# Design review: a minibinder for an acyl-ACP thioesterase

The target was an acyl-ACP thioesterase from Eubacteriales, possibly one domain of the full protein. The site spanned several strands and their neighboring loops, mixing hydrophobic side chains with many basic ones. All structures and outcomes here came from computational prediction, and real binding may differ.

Target sequence: MSRLKEKYQVDFDVVDFTGKLSINGLCSYMQTVAAKHATKLGINFYKNGEKPTYYWILSRVKYEIDTYPRWEDLVSLETYPGGYEKLFAVRLFDLTDEKGELIGRITGDYLLMDAEKGRPVRIKGATGPLSVLDFPYEGRKIDKIEVPEVILREQIRKAYYSELDLNGHMNNAHYIRWTVDMLPLEVLKENEIVSLQINYNASITYGVETKLIIGKNEAGNYLVAGNSLDDSVNYFTSEIILRKNK

Starting binder, 91 residues: MKRSNLWDLLEEFYDRLFPYLRREGFSEEEAEEIIERALDYILELKGAKNFQEMFRKFSEEELREIFDELLELFRNNGLVYFFLRRRRRRR

Here is the predicted structure of the unmutated complex.
């Protein structure tokens, strides 16, 4: 099975105030290496200035970080297909330090959309270049996210120029920014995020008012949702699992 | 209570409808085609261009109701034969 490994120096633009690689920075690396590998496999259907027949969307993602790289560290991100899980094409990512030790993992569940019909294309039984994905996923599955029992805080936010991607919608990395921004600063000073999971349910577009809600579950993990102001539409949900700093 | 990824609703619809269609005697290929046409019908009925737009228009509870209602139409009203007949007539 084809794999693609890319090296990154963790630069100033992807570190947070603690000096560690931010998860939104890691998401940017993830999206870059995934797109490059899809192109290598012949399954990247993006064409500049044209409407593609098919396009990929990231439906949900889980980040699991054991050890955070810091400013100026060298890391490698290796990506490869995991196969299909029902409608999803699963893509896996292994984050390693310069010694080659595994320090984190990403699992991304992607959907291939038929642009004309507006619904997912099944990967099972696919022909042509997509056949490289036609095997069952046997790894760890991304679980459902709990609804918070207690709401701690709300905030209204809008996406503007700097949040938009090539498709004119909010880039997936900014959902992570918005998620982490809901945590109290003291929580971020005292803890590391060991797991962050996002369900990307509907795109956020330019200037749309989004109500961000943060709460906790029984285990004490943080849950964030982004909704329309009247809560009739859910754009995303996320779960944050923390560990105290040493 | 757990919140689903909304795309899971499409998988749930598939998982609930596919075994029913197979028990009704449709081949695997026929069952898959009927499910695809059912998804196209939902988009048309609700005036959405795609499922991203559906998810912007409807809550999770409403989406579950839409899918449940369609499943009941397949089970109770023979809607599956309507979709299959329309396919056959076009061919």

Initially, the binder's N-terminal loop formed backbone hydrogen bonds with target Ile145 and Val147. In helix 1, binder Trp7 lay against target Ile57, Ser59, Phe88, Leu111, Met113 and Pro120. Helix 2 faced target Arg119 and Arg122, and helix 3 reached target Gly118 and Ser203. Each candidate was made from, and compared with, the best design so far, called the parent sequence.

## 1. Asp8Leu/Glu28Asp

With Asp8Leu in helix 1 and Glu28Asp in helix 2, predicted affinity fell. Binder Asp8 had formed a salt bridge with target Arg60, which leucine cannot do, while Glu28 only grazed target Lys124. The lost bridge was the likelier cause, but the mutations came together and the candidate could not be placed reliably.

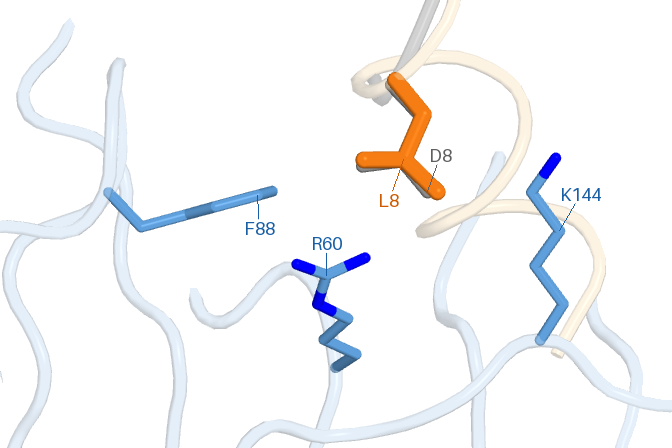
Asp8Leu overlaid on the earlier pose near target Arg60 and Phe88, with the old side chain gray, the new one orange and target residues blue. Only one of the repeated predictions is pictured each time, with dashes for its possible hydrogen bonds; the description keeps to bonds found in a majority of the models.

## 2. Glu32Asn/Arg56Lys

Glu32Asn in helix 2 and Arg56Lys in helix 3 strengthened the modelled interaction. Binder position 32 stayed against target Arg122, trading a salt bridge for a hydrogen bond from its own backbone. Binder Lys56 kept arginine's hydrogen bond to the target Ser203 backbone and added contact with Ala202, while binder Arg3 left target Thr237. Neither mutation could be credited alone, and both entered the parent sequence.

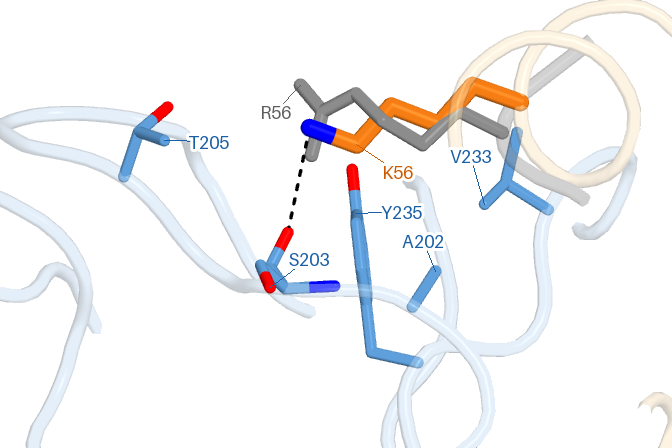
Arg56Lys beside target Ala202 and Ser203.

## 3. Leu6Gln

Leu6Gln, in helix 1, was predicted to bind far worse, with no dependable pose. Binder Leu6 had rested against target Asn201 and hydrogen-bonded to it through the backbone. Glutamine has the same backbone, so the loss probably reflected leucine's shape or hydrophobicity.

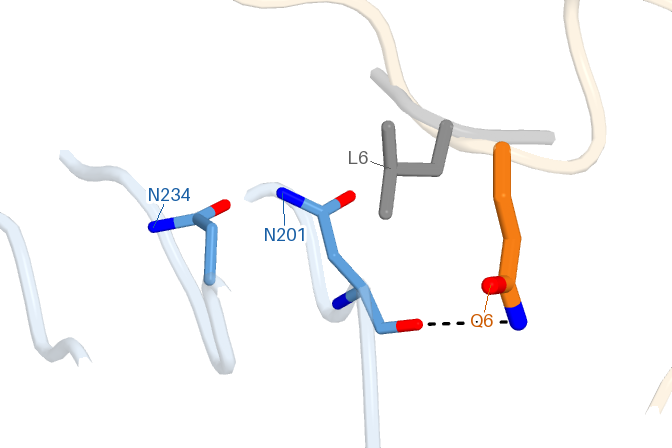
Leu6Gln near target Asn201 and Asn234.

## 4. Leu6Trp/Lys49Arg

Predicted affinity fell sharply with Leu6Trp and Lys49Arg, the latter in the loop before helix 3. Binder Lys49 had only brushed target Lys117 and Gly118, and arginine preserved its charge. Suspicion therefore fell on tryptophan, perhaps too bulky for leucine's place beside target Asn201, though no reliable pose emerged to check this.

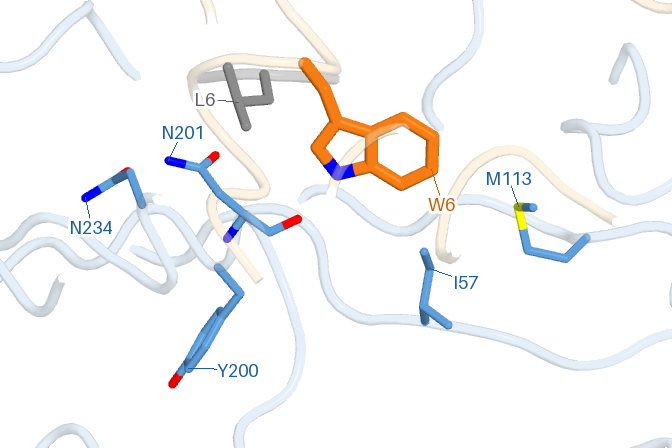
Leu6Trp overlaid on the earlier pose near target Tyr200 and Asn201.

## 5. Glu11Ser/Glu36Arg

Glu11Ser in helix 1 and Glu36Arg in helix 2 made the modelled interaction much weaker and left the pose uncertain. Binder Glu11 had lain against target Lys86, Leu87 and Phe88. Binder Glu36 had touched target Arg119 and formed a salt bridge with Arg122. An arginine there would probably be repelled, although the serine may also have contributed.

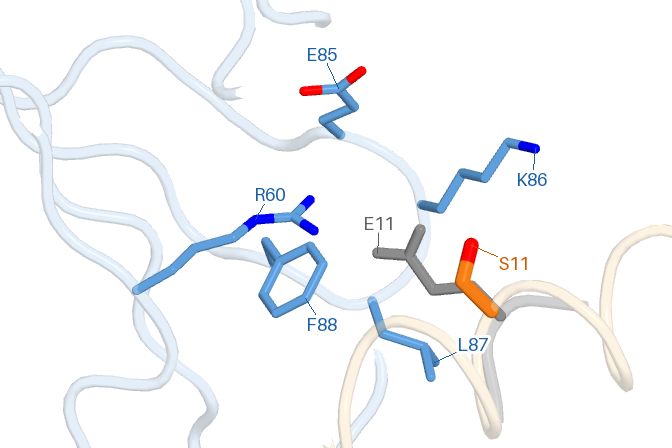
Glu11Ser overlaid on the earlier pose near target Lys86, Leu87 and Phe88.

## 6. Asn5Ser

Asn5Ser, in the N-terminal loop, lowered predicted affinity steeply. Binder Asn5 had hydrogen-bonded to the backbone and side chain of target Ser59 and touched Asn199. Serine may have been too short to replace the amide, but the model found no trustworthy placement.

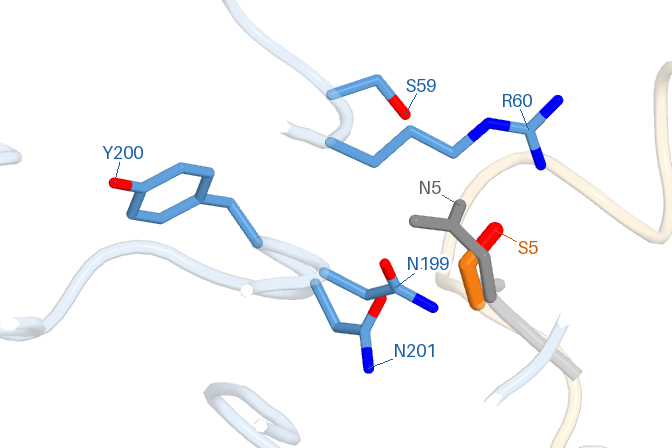
Asn5Ser near target Ser59 and Asn199.

## 7. Gln52Asp

Gln52Asp, in helix 3, was predicted to bind far better. Binder Gln52 had hydrogen-bonded to target Tyr55, whereas aspartate sat against target Ser203 and bonded to its backbone and side chain. Binder Lys56 also gained contact and a hydrogen bond with that serine. The short carboxylate apparently suited this loop and may have helped position the lysine one turn away. Asp52 joined the parent sequence.

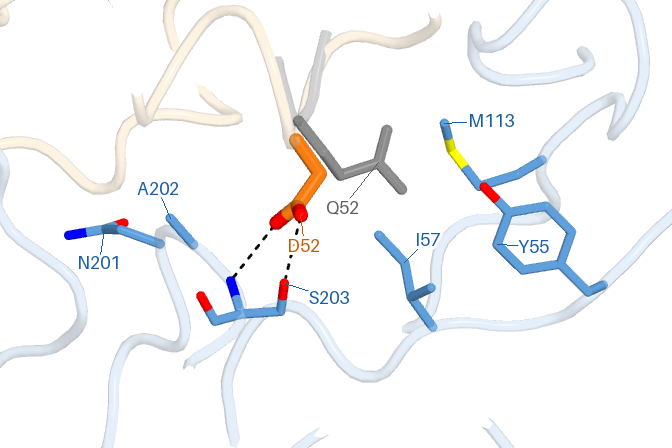
Gln52Asp with target Tyr55 and Ser203.

## 8. Leu10Arg/Glu36Gln

Leu10Arg in helix 1 and Glu36Gln in helix 2 brought a large fall in predicted affinity and an unresolved pose. Binder Leu10 had covered target Pro120, a natural partner for a nonpolar side chain. Binder Glu36 had contacted target Arg119, including through a backbone hydrogen bond. Both mutations made the binder more positive beside a basic stretch, so either could have been responsible.

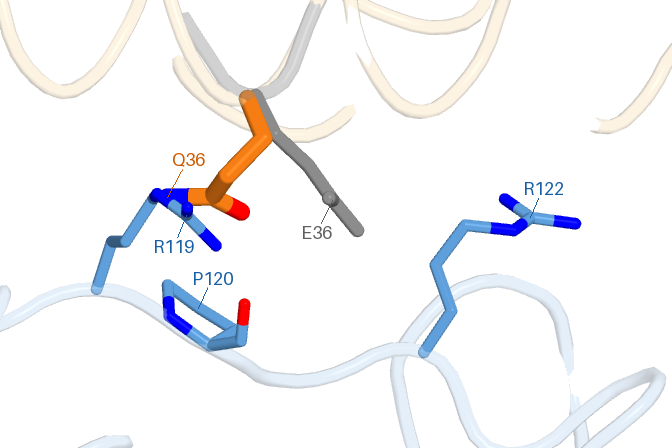
Glu36Gln overlaid on the earlier pose near target Arg119 and Arg122.

## 9. Asp15Pro/Glu28Gln

The modelled interaction became far weaker with Asp15Pro in helix 1 and Glu28Gln in helix 2. Binder Asp15 and Glu28 had formed salt bridges with target Lys86 and Lys124, respectively. Both charges were removed, and proline may also have distorted the helix. Without a credible pose, these causes could not be separated.

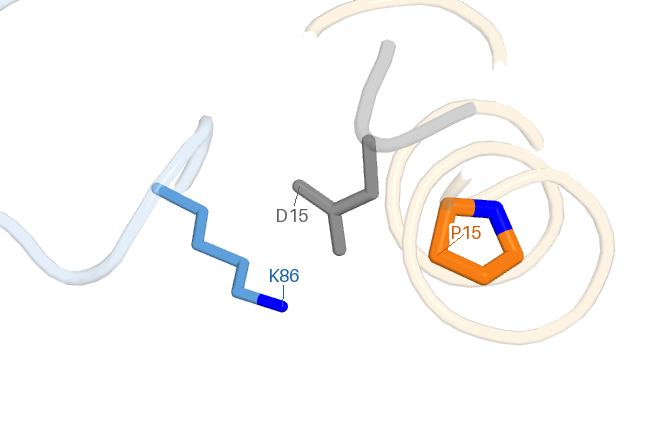
Asp15Pro overlaid on the earlier pose near target Lys86.

## 10. Tyr14Thr

Tyr14Thr, in helix 1, was predicted to bind worse. Binder Tyr14 had lain against target Leu87 and Arg122, while the smaller threonine offered only a hydrogen bond to Arg122. Binder Trp7, Phe18 and Glu28 gained contacts, but Met1 lost its backbone bond to target Val147, and binder Glu36 and Asp40 loosened their hold on target Arg119. In this sequence, the gains apparently did not cover the losses.

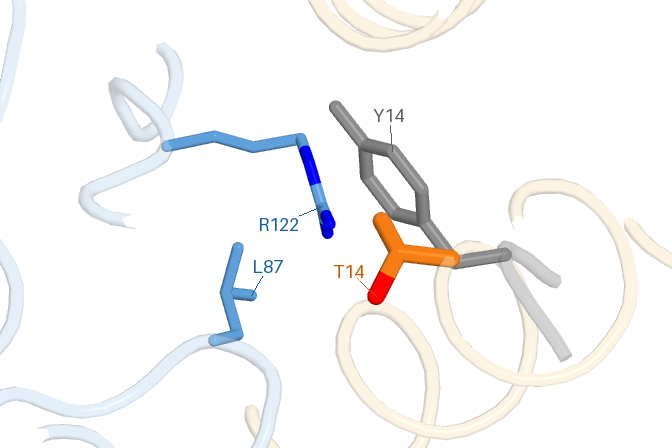
Tyr14Thr with target Leu87 and Arg122.

## 11. Leu39Arg/Leu43Ile

Leu39Arg and Leu43Ile, both in helix 2, cut predicted affinity sharply, and the binder had no well-defined position. Binder Leu39 had rested on target Arg119, and Leu43 on target Gly118. Placing arginine against arginine was the more obvious liability, though isoleucine's different branching may also have disturbed the fit.

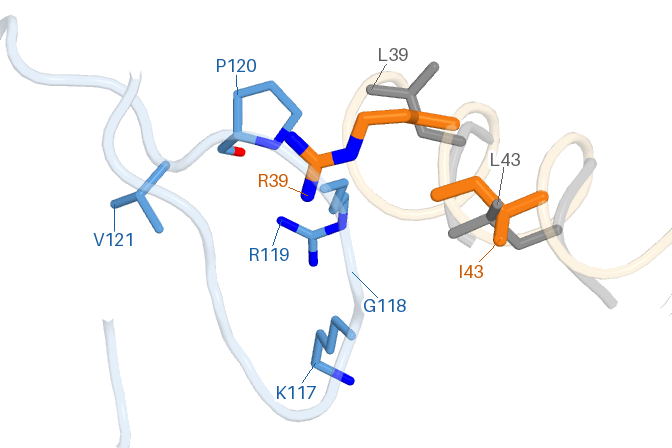
Leu39Arg and Leu43Ile overlaid on the earlier pose near target Gly118 and Arg119.

## 12. Arg3Val

Arg3Val, in the N-terminal loop, left predicted affinity about the same. Binder Arg3 had a backbone hydrogen bond with target Ile145 and touched Val147, whereas valine made no persistent contact. Those interactions seemed to contribute little, and the parent sequence kept arginine.

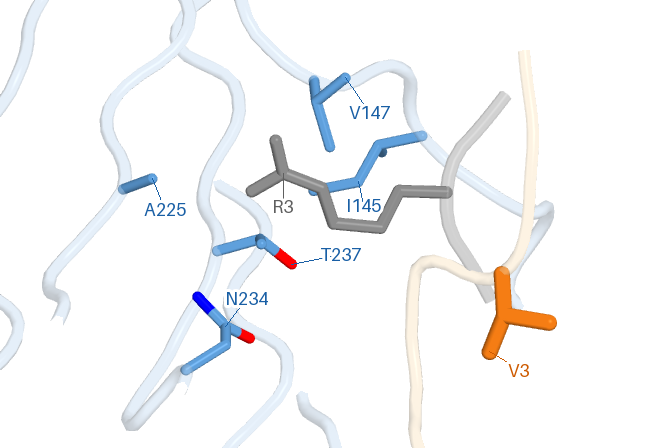
Arg3Val near target Ile145 and Val147.

## 13. Asn5Asp

Asn5Asp made the modelled interaction far weaker, with no reliable pose. In the parent sequence, this binder loop residue hydrogen-bonded to target Ser59 and Asn201 and touched Asn199. Aspartate is nearly the same size, so the likely problem was its charge or its inability to donate a side-chain hydrogen bond.

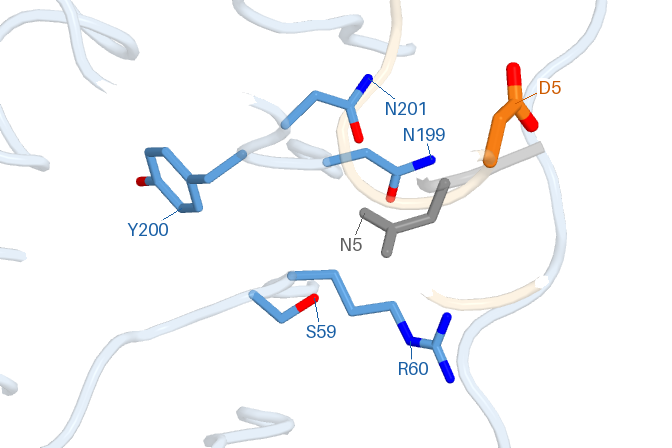
Asn5Asp overlaid on the earlier pose near target Ser59, Asn199 and Asn201.

## 14. Asn5Ser

Asn5Ser, now in a parent sequence carrying Asp52, was predicted to bind worse. The fall was milder than in candidate 6, and this time a pose was obtained. Binder Ser5 still touched target Asn199 but lost the hydrogen bonds to Ser59 and Asn201. Together, the serine and aspartate results suggested a need for both the reach and the chemistry of an amide.

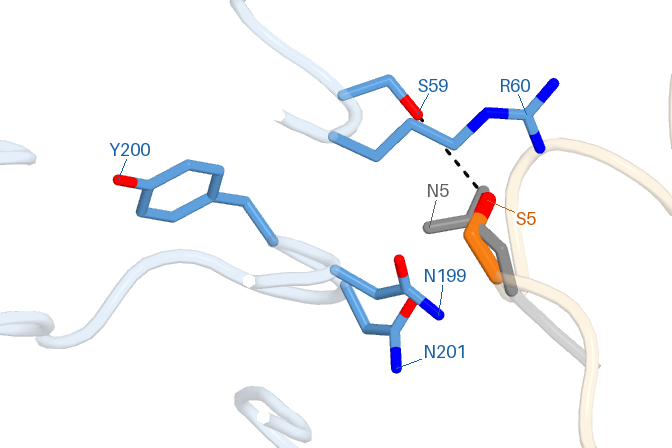
Asn5Ser with target Ser59, Asn199 and Asn201.

## 15. Lys56Leu

Predicted affinity dropped steeply with Lys56Leu in helix 3. Leucine kept lysine's contact with target Ala202 but lost all interaction with Ser203. Binder Asp52 also lost some contact with that serine, and binder Glu11 left target Leu87 and approached the like-charged Glu85. Position 56 appeared to need a hydrogen-bond donor, which both lysine and the original arginine supplied.

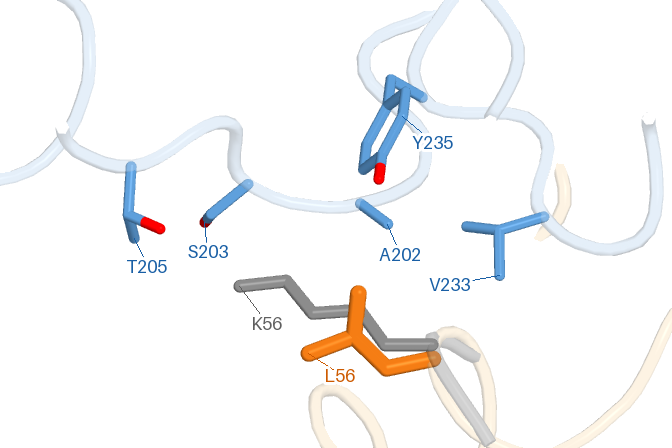
Lys56Leu beside target Ala202 and Ser203.

## 16. Glu11Ala/Tyr14Thr

With Glu11Ala and Tyr14Thr, both in helix 1, predicted affinity rose. Binder Ala11 preserved glutamate's contacts with target Lys86, Leu87 and Phe88, while binder Thr14 touched Leu87 but not Arg122. Binder Asp8 gained contact with target Arg60 and a salt bridge to Lys86, as binder Asp15 lost its own bridge to that lysine. Binder Asn5 exchanged its bond to the target Ser59 side chain for one to the Tyr200 backbone, and binder Glu36 lost its backbone bond to target Arg119.

Tyr14Thr alone had lowered predicted affinity in the same parent sequence, so alanine made the difference, at least alongside threonine. A small, helix-favoring residue may have seated helix 1 better while removing an acid near target Glu85. Both mutations were carried forward.

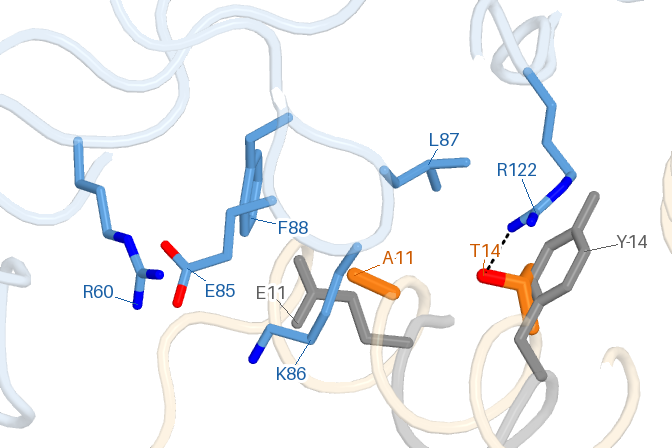
Glu11Ala and Tyr14Thr with target Lys86, Leu87, Phe88 and Arg122.

## 17. Asp8Ala

Asp8Ala, in helix 1, was predicted to bind far worse and could not be placed with confidence. Binder Asp8 had touched target Phe88 and formed salt bridges with Arg60 and Lys86. This single mutation supported the suspicion from candidate 1 that the carboxylate mattered.

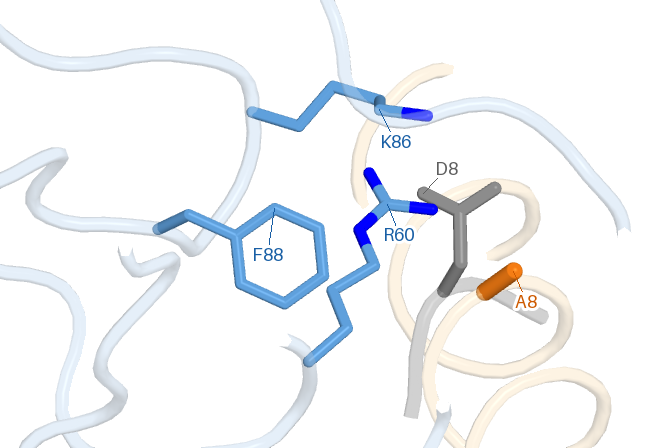
Asp8Ala overlaid on the earlier pose near target Arg60, Lys86 and Phe88.

## The best design

Candidate 16 was best overall, carrying Glu11Ala/Tyr14Thr/Glu32Asn/Gln52Asp/Arg56Lys. It was predicted to bind far better than the starting binder, with a confidently modelled interface.

Final sequence: MKRSNLWDLLAEFTDRLFPYLRREGFSEEEANEIIERALDYILELKGAKNFDEMFKKFSEEELREIFDELLELFRNNGLVYFFLRRRRRRR

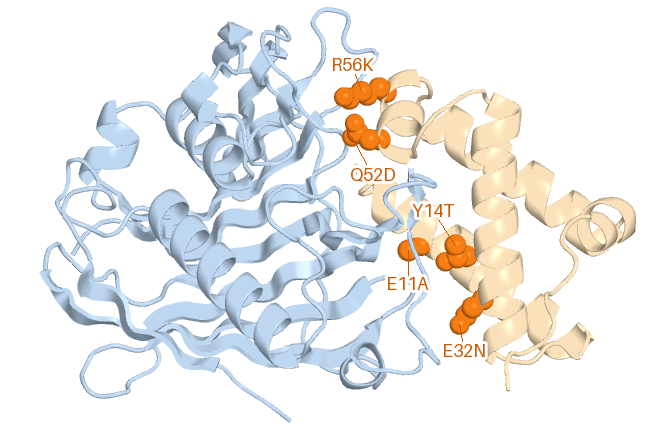
The whole final complex, with the target pale blue, the binder pale orange and side chains that differ from the start as orange spheres.

## What this target wants from a binder

The predictions favored a precise fit around the start of helix 1: an amide at binder position 5 for target Ser59, Tyr200 and Asn201, leucine at 6 against target Asn201, and an acid at 8 between target Arg60 and Lys86. Binder Trp7 covered the hydrophobic strand surface but was never varied. Alanine suited binder position 11, and threonine at 14 was favored only in its company.

At target Ser203, the predictions favored aspartate at binder position 52 and a long hydrogen-bond donor such as lysine at 56. Along target Lys117 to Arg122, they favored keeping binder Leu10, Leu39 and Leu43 and the acid at 36, although that evidence came from paired mutations. Binder Asn32 likewise arrived in a pair, and position 3 tolerated valine.

The changes to avoid, according to the predictions, were serine or aspartate at binder position 5, glutamine and probably tryptophan at 6, loss of the acid at 8, and leucine at 56. Proline within helix 1 and added positive charge facing the target's arginines were also likely liabilities.